A nanobody against the F5/8 type C domain containing protein of Trichomonas vaginalis

A tyrosine stands out among the loops of this target, offering both a broad ring to lie against and a hydroxyl for hydrogen bonding. The loops around it are rich in aspartate, cysteine and proline. The target is the F5/8 type C domain containing protein of Trichomonas vaginalis, possibly just one domain of it, and the binder is a nanobody.

Target sequence: MISFLICENILSDSNSIIKNNYPSRIIYFVSGSSSQYINNSVQKTKPEYAFNQIEKKYDWCSNCGVNMEDHPWIILGVRNRILKLDGYFLRAGCCTDGCCCYEEGTYCCDCCLFSWSFQISFDNVTWTTIHKVEKDYEMRRCKEKTYTFSQTYNARYVRVIQDQACPGDPPCMAINKIELIGSPENSDSHAEDFNNQEADEDDEVSIIGHVSRNGN

Starting nanobody: DVQLVESGGGLVQAGGSLRLSCAASGFLKGIRKEYWGRQAPGKGREWVSGIRRRGGRPYYASSVKGRFTISRDNAKNTLYLQMNNLKPEDTALYYCATTVYSGGDGEDDTEYWGQGTQVTVSS

Folding the sequences together gives this model.
Amino acid sequence: MISFLICENILSDSNSIIKNNYPSRIIYFVSGSSSQYINNSVQKTKPEYAFNQIEKKYDWCSNCGVNMEDHPWIILGVRNRILKLDGYFLRAGCCTDGCCCYEEGTYCCDCCLFSWSFQISFDNVTWTTIHKVEKDYEMRRCKEKTYTFSQTYNARYVRVIQDQACPGDPPCMAINKIELIGSPENSDSHAEDFNNQEADEDDEVSIIGHVSRNGN
Amino acid sequence: DVQLVESGGGLVQAGGSLRLSCAASGFLKGIRKEYWGRQAPGKGREWVSGIRRRGGRPYYASSVKGRFTISRDNAKNTLYLQMNNLKPEDTALYYCATTVYSGGDGEDDTEYWGQGTQVTVSS
């Protein structure tokens, strides 16, 4: 029984990829849909709210979507490594229902999780869904869940993308905390060929002038 | 089941105002959230404004904030959308929608919507 529980990849400090690698910039924020909303209103939440290790009640929220077909997202990448993913952890937004909370206050645009895909990529262009949750009504109000995969997946990027907004709400995703379960492993003998952050055209566009839009 | 009937649409000049109404009937005890959406020809559906049945702080899409006001008359079971300073880009079929608690422990919610009322804003 104990060895079977070890195979289920229980979240711990030693296998917390973001906790161990975000301060050193090995794991980094690539993009998220909240950056598009900044120009139309003062951006109140930051992607770092989803990654920092401070216990808090404020959340990263995506933009409040414009169309019901919008799909808010957040993308993380790894530098000079290959992610060996065994699972992930999410804590839903901790704010009072009907609002999105940031460090200094709240604003009212209901954001949730409800239905989402966890996706992986090697090039930040082609995405493979390796886990999907549909219509989870419990995932709200600081609820947290850990998801383990039946196999280890290799990736350079991960994306959480909302597939459906909560009923009655606009497309909007809220995350209090995300953690990746597994390890980053060196593969840098060929890093210049595959995941050079400076040479990746898609990353260059995203950094310099690309403003990500919700959904397809 | 919940039935929703919108009214109050019409033709209005830019800068003008309209007040939309959404009368609800049927099983109203289970309503949790109410909102207005709109759809212009050839475009996807847009979420416009919403309010929760309890603790109902209203919220708005950025394109209408400051111009539109959502409200509810509980005695009449009617949702309103006051639209001021209308612009040609507000031209759309406006519909109201509700989410209704239908499955016991708050698991599945059913969404009901009306057929809509046309708003046309001329320049």

Numbering runs sequentially along each chain and follows no antibody scheme. All structures and outcomes here are computed, and none is measured. Substitutions are always in the nanobody, and each mutant is compared with the template, the best design so far. The first template is the starting nanobody, which the model cannot place on the target with confidence.

K33V/G106I comes out behind in the prediction. Valine removes a positive charge from CDR1, and isoleucine puts a branched hydrocarbon where CDR3 had a flexible glycine. Neither design has a dependable pose, so contacts cannot explain the difference.

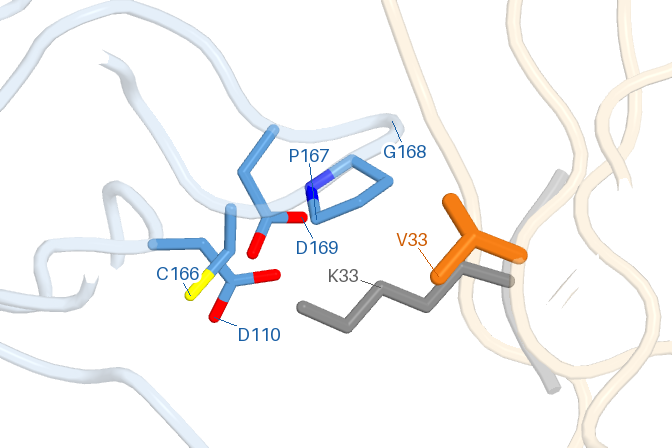
K33V with target D110 and C166 to D169, showing the old side chain in gray, the new one in orange and target residues in blue. In every panel, a dashed line is a polar contact in that particular model; some don't hold up in repeat predictions, and the text doesn't count them.

R57W/E107I is computed to be unfavorable. Charged side chains in CDR2 and CDR3 give way to hydrophobic ones, but the added nonpolar surface does not settle the nanobody on any site.

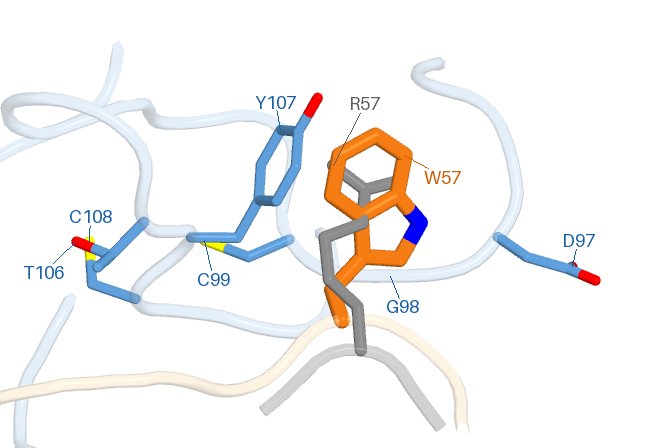
R57W with target D97 to C99 and T106 to C108.

K33F/R52M is less likely to bind, by the model. An aromatic ring in CDR1 and a thioether in CDR2 replace positive charges, and the placement stays uncertain.

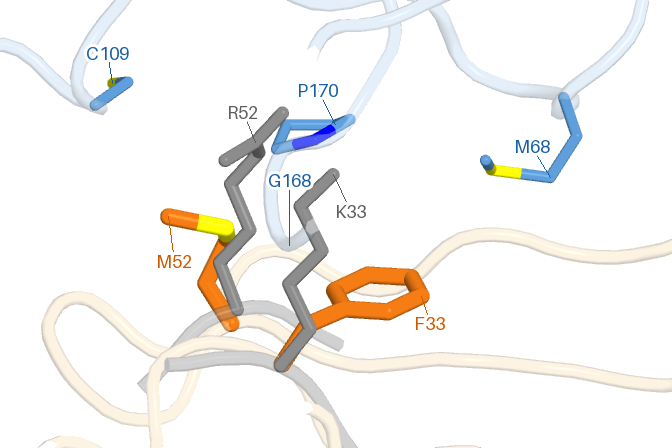
K33F/R52M with target M68, C109, G168 and P170, the old binder laid onto the new pose.

With R52K/Y59W, the nanobody falls behind the template in the prediction. Both CDR2 substitutions are conservative, keeping a cation at 52 and an aromatic ring at 59, and no reliable interface emerges.

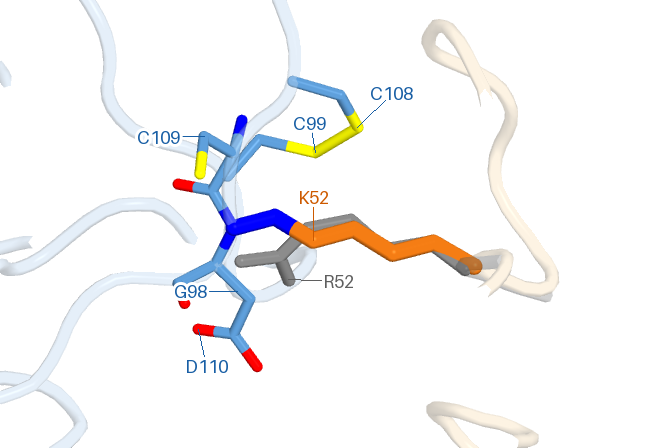
R52K with target G98, C99 and C108 to D110, the old binder laid onto the new pose.

The model rates Y35S/Y59N as unfavorable. Tyrosines in CDR1 and CDR2 shrink to small polar residues, which can still form hydrogen bonds but offer much less packing surface. There is again no trustworthy pose to interpret.

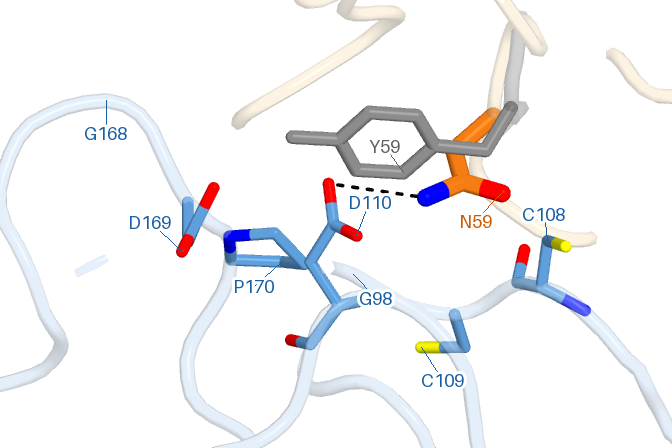
Y59N with target C108 to D110 and G168 to P170.

R52H/T99K comes out behind in the prediction. A shorter, mostly neutral histidine replaces the CDR2 arginine, while a positive charge appears early in CDR3. Where either side chain would meet the target is unresolved.

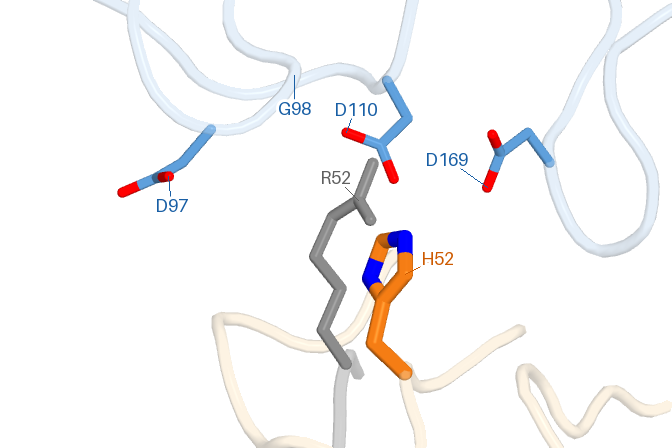
R52H with target D97, G98, D110 and D169.

K33V/R52D makes binding less likely, by the model. Removing one positive charge and reversing another may suit this acidic target poorly, although no firm pose supports that inference. The starting nanobody remains the template.

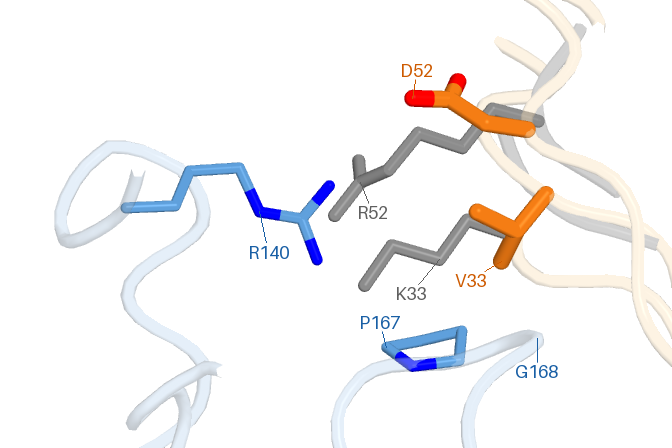
K33V/R52D with target R140, P167 and G168, the old binder laid onto the new pose.

Y59N/T99V is computed to be favorable and becomes the template. The nanobody now has a credible pose, with N59 of CDR2 against target Y107 and V99 of CDR3 against target P167. Valine has the shape of threonine with a methyl in place of the hydroxyl, which plausibly suits the nonpolar proline ring. Y59N brought no gain when paired with Y35S, so the benefit may depend on V99, on keeping Y35, or on the combination.

The pose also gives roles to unchanged residues. Binder K33 forms salt bridges with target D110 and D169, donates a hydrogen bond to the backbone of target P167 and lies against target G168. Binder Y35 also rests on G168, and binder R52 pairs with target D110.

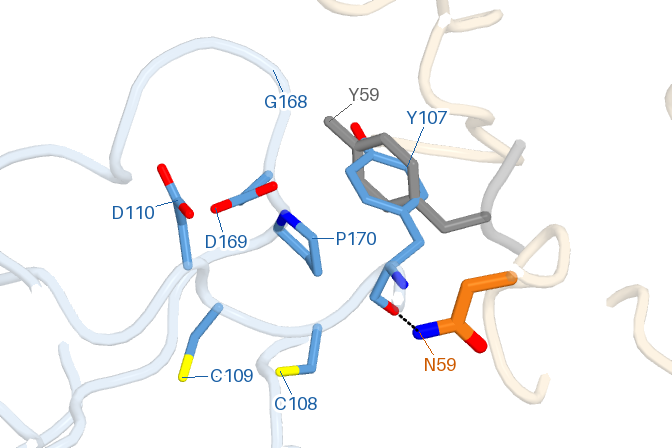
Y59N with target Y107 to D110 and G168 to P170.

Y35L/G56S falls far behind the new template in the prediction, and the pose is no longer defined. Glycine leaves its backbone exposed, so target G168 may suit the flat ring of binder Y35 better than a branched leucine. Binder G56 has no consistent contact in the template, but serine there could alter the shape of CDR2.

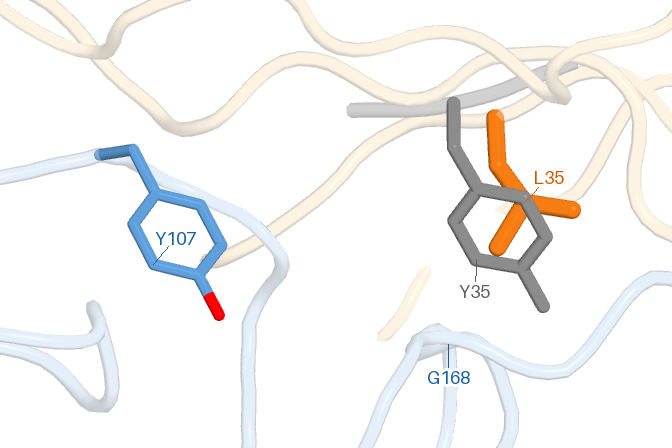
Y35L with target Y107 and G168.

Y35N/D108E is much less likely to bind, by the model, and cannot be placed reliably. Asparagine removes the ring that covers target G168, while glutamate lengthens a CDR3 residue that only grazes target Y137. The lost tyrosine is the likelier cause, though it is not tested alone.

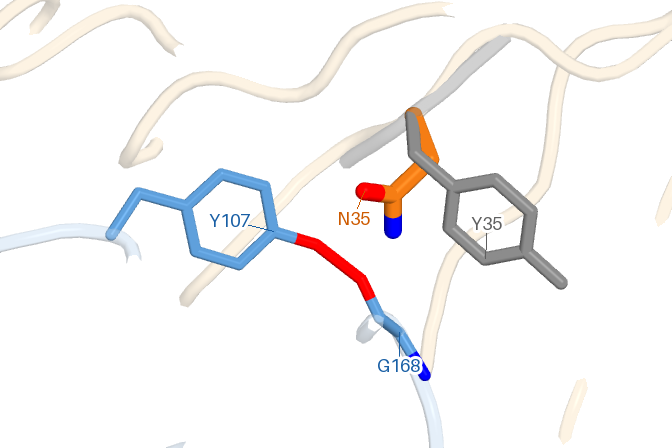
Y35N with target Y107 and G168, the mutant laid onto the earlier design's pose.

G50N/G106M comes out about level in the prediction, and the template is kept. Where G50 of CDR2 had no lasting contact, asparagine forms hydrogen bonds to target D110, D169 and the backbone of G168. Binder M106 only brushes target Y137, as the glycine did. The pose shifts, however, and binder K33 loses its salt bridge to target D110, so the new bonds may simply offset an old one.

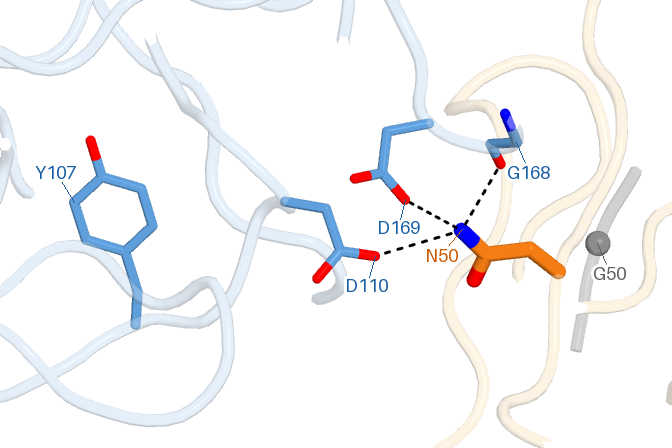
G50N with target Y107, D110, G168 and D169.

Y35S/R52Y is computed to be strongly unfavorable. The nanobody gives up both the ring over target G168 and the arginine that pairs with target D110, and its placement becomes uncertain. A tyrosine at 52 does not make up for these losses, whose separate costs are unknown.

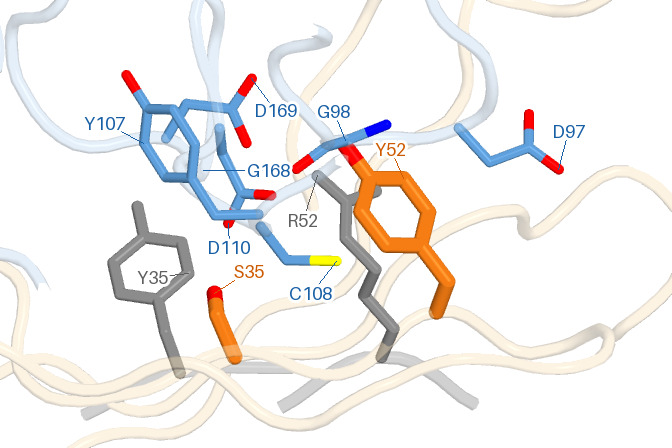
Y35S/R52Y with target D97, Y107, D110, G168 and D169.

For K33Y/R52V, the model finds binding far less likely and gives no settled pose. Neither tyrosine nor valine can keep the template's salt bridges, from binder K33 to target D110 and D169 and from binder R52 to D110. Covering carboxylates without supplying a countercharge is generally costly, which may account for the drop.

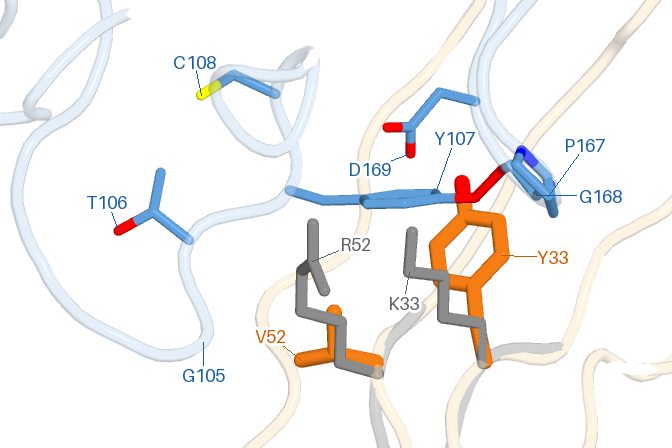
K33Y/R52V with target G105 to C108 and P167 to D169, the mutant laid onto the earlier design's pose.

N59Y/G106P lands far behind in the prediction, without a dependable pose. The original tyrosine replaces the asparagine beside target Y107, and proline restricts the CDR3 backbone where it skims target Y137. Position 59 may prefer a small side chain, but a distorted CDR3 would explain the result equally well.

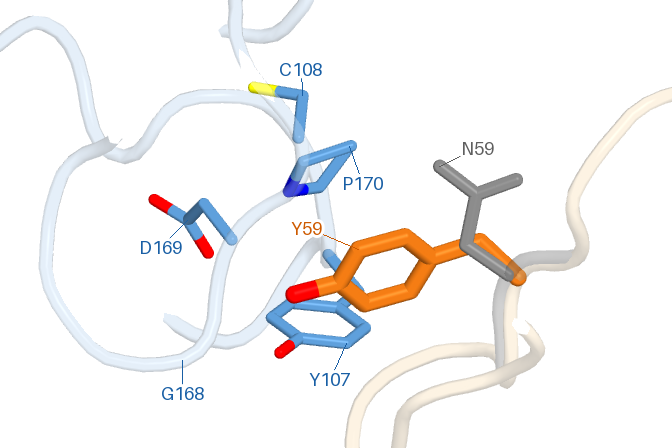
N59Y with target Y107, C108 and G168 to P170, the mutant laid onto the earlier design's pose.

K33D/G55K is highly unfavorable in the model, which no longer places the nanobody with confidence. Aspartate puts a negative charge where binder K33 met target D110 and D169, so repulsion is a reasonable inference. The new lysine at 55, a CDR2 position with no regular contact in the template, does not compensate, suggesting that the location of the charge matters.

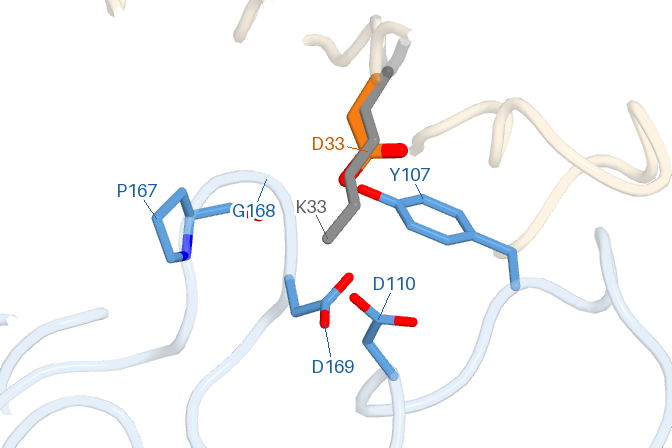
K33D with target Y107, D110 and P167 to D169, the mutant laid onto the earlier design's pose.

G103P/T110V comes out ahead in the prediction and is carried forward. Neither CDR3 position holds a contact with the target before or after, and binder K33 loses its salt bridge to target D110 as the pose shifts. The contacts therefore do not explain the gain. One possibility is that proline stiffens the loop in a useful shape, though the valine may also contribute.

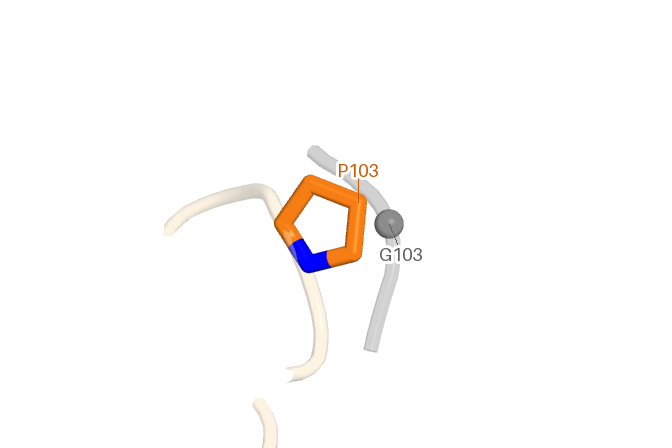
G103P, the old binder laid onto the new pose, with no target residue close enough to be drawn.

R52K/S102P is more likely to bind, by the model, and becomes the template. In CDR3, P102 lies against target Y137, where serine had no stable contact, and proline rings commonly pair well with aromatic faces. In CDR2, the arginine's salt bridge to target D110 is lost, and lysine makes only glancing contact with target D97 and D110. Binder N59 meanwhile gains a contact with target C108. The new packing may outweigh the lost ion pair, but neither substitution is isolated.

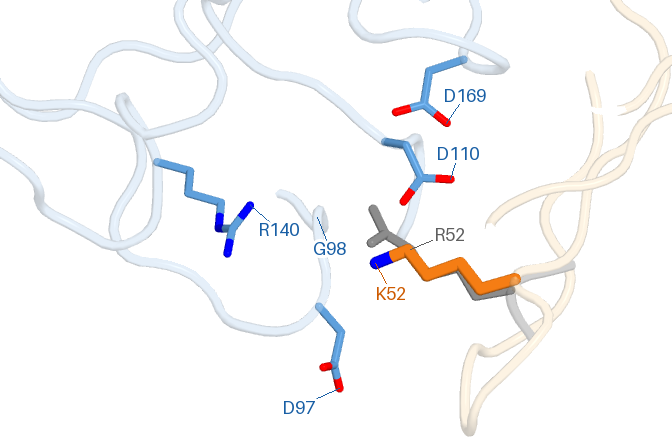
R52K with target D97, G98, D110, R140 and D169.

Y35H/D109S is computed to be unfavorable, so the template stands. Binder Y35 by now touches target M68 as well as G168, whereas the smaller histidine reaches only G168. In CDR3, S109 keeps the aspartate's hydrogen bonds to target Y137 and its packing against Y137 and P167. Binder K52 even gains a salt bridge to target D110. The lost methionine contact is thus the most visible explanation, although removing the charge at 109 could also matter.

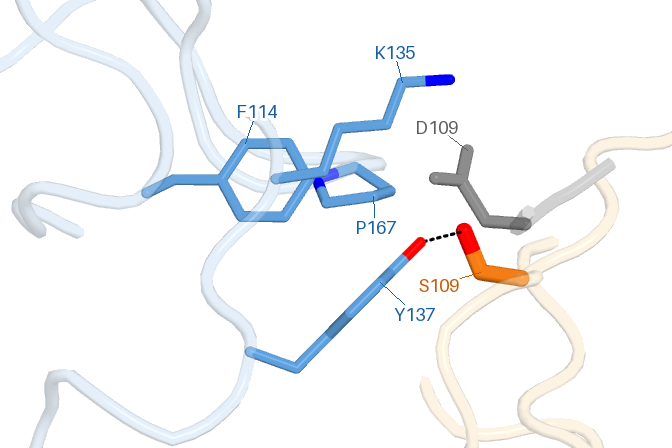
D109S with target F114, K135, Y137 and P167.

The best design overall carries R52K/Y59N/T99V/S102P/G103P/T110V. It comes out far ahead of the starting nanobody in the prediction, and its interface is modelled with moderate confidence.

Final nanobody: DVQLVESGGGLVQAGGSLRLSCAASGFLKGIRKEYWGRQAPGKGREWVSGIKRRGGRPNYASSVKGRFTISRDNAKNTLYLQMNNLKPEDTALYYCATVVYPPGDGEDDVEYWGQGTQVTVSS

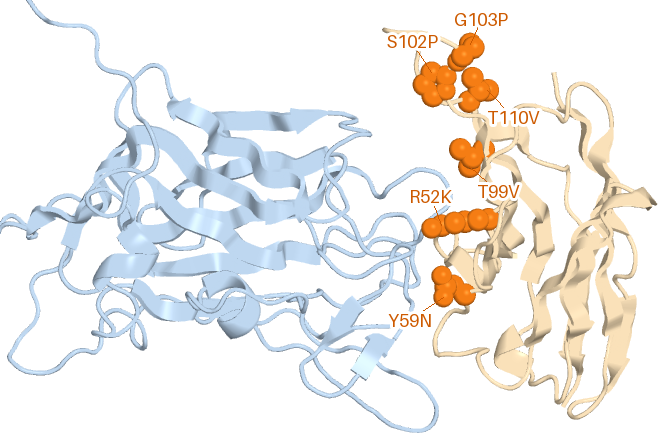
The whole final complex, with the target pale blue, the binder pale orange and the side chains that differ from the start as orange spheres.

The predictions favor a binder that surrounds the target loop from P167 to P170. A lysine at binder position 33 pairs with target D169 and bonds to the backbone of P167, a tyrosine at 35 covers target M68 and G168, and a small nonpolar residue at 99 meets target P167. At binder position 59, a compact asparagine touches target C108 and forms a hydrogen bond to D110, with binder R57 also against C108.

The target's tyrosine, Y137, is held by CDR3, through the rings of binder Y101 and P102 and hydrogen bonds from D109, while binder D108 pairs with target K135. The framework adds contacts that no mutant tests. Binder R45 and W47 make backbone hydrogen bonds with target M68 and V66 respectively, R45 pairs with target E69, and W47 lies against target M68, D169 and P170.

The predictions disfavor replacing binder K33 or Y35: every mutant that does so falls behind, though always with a second substitution present. They also disfavor every pair that puts a neutral or acidic residue at binder position 52, even though a salt bridge from there is dispensable. Extra polar contacts to target D110 bring no computed gain in the mutants that make them. What the model favors is keeping the CDR1 lysine and tyrosine, together with asparagine at 59 and a CDR3 bearing valines at 99 and 110 and prolines at 102 and 103.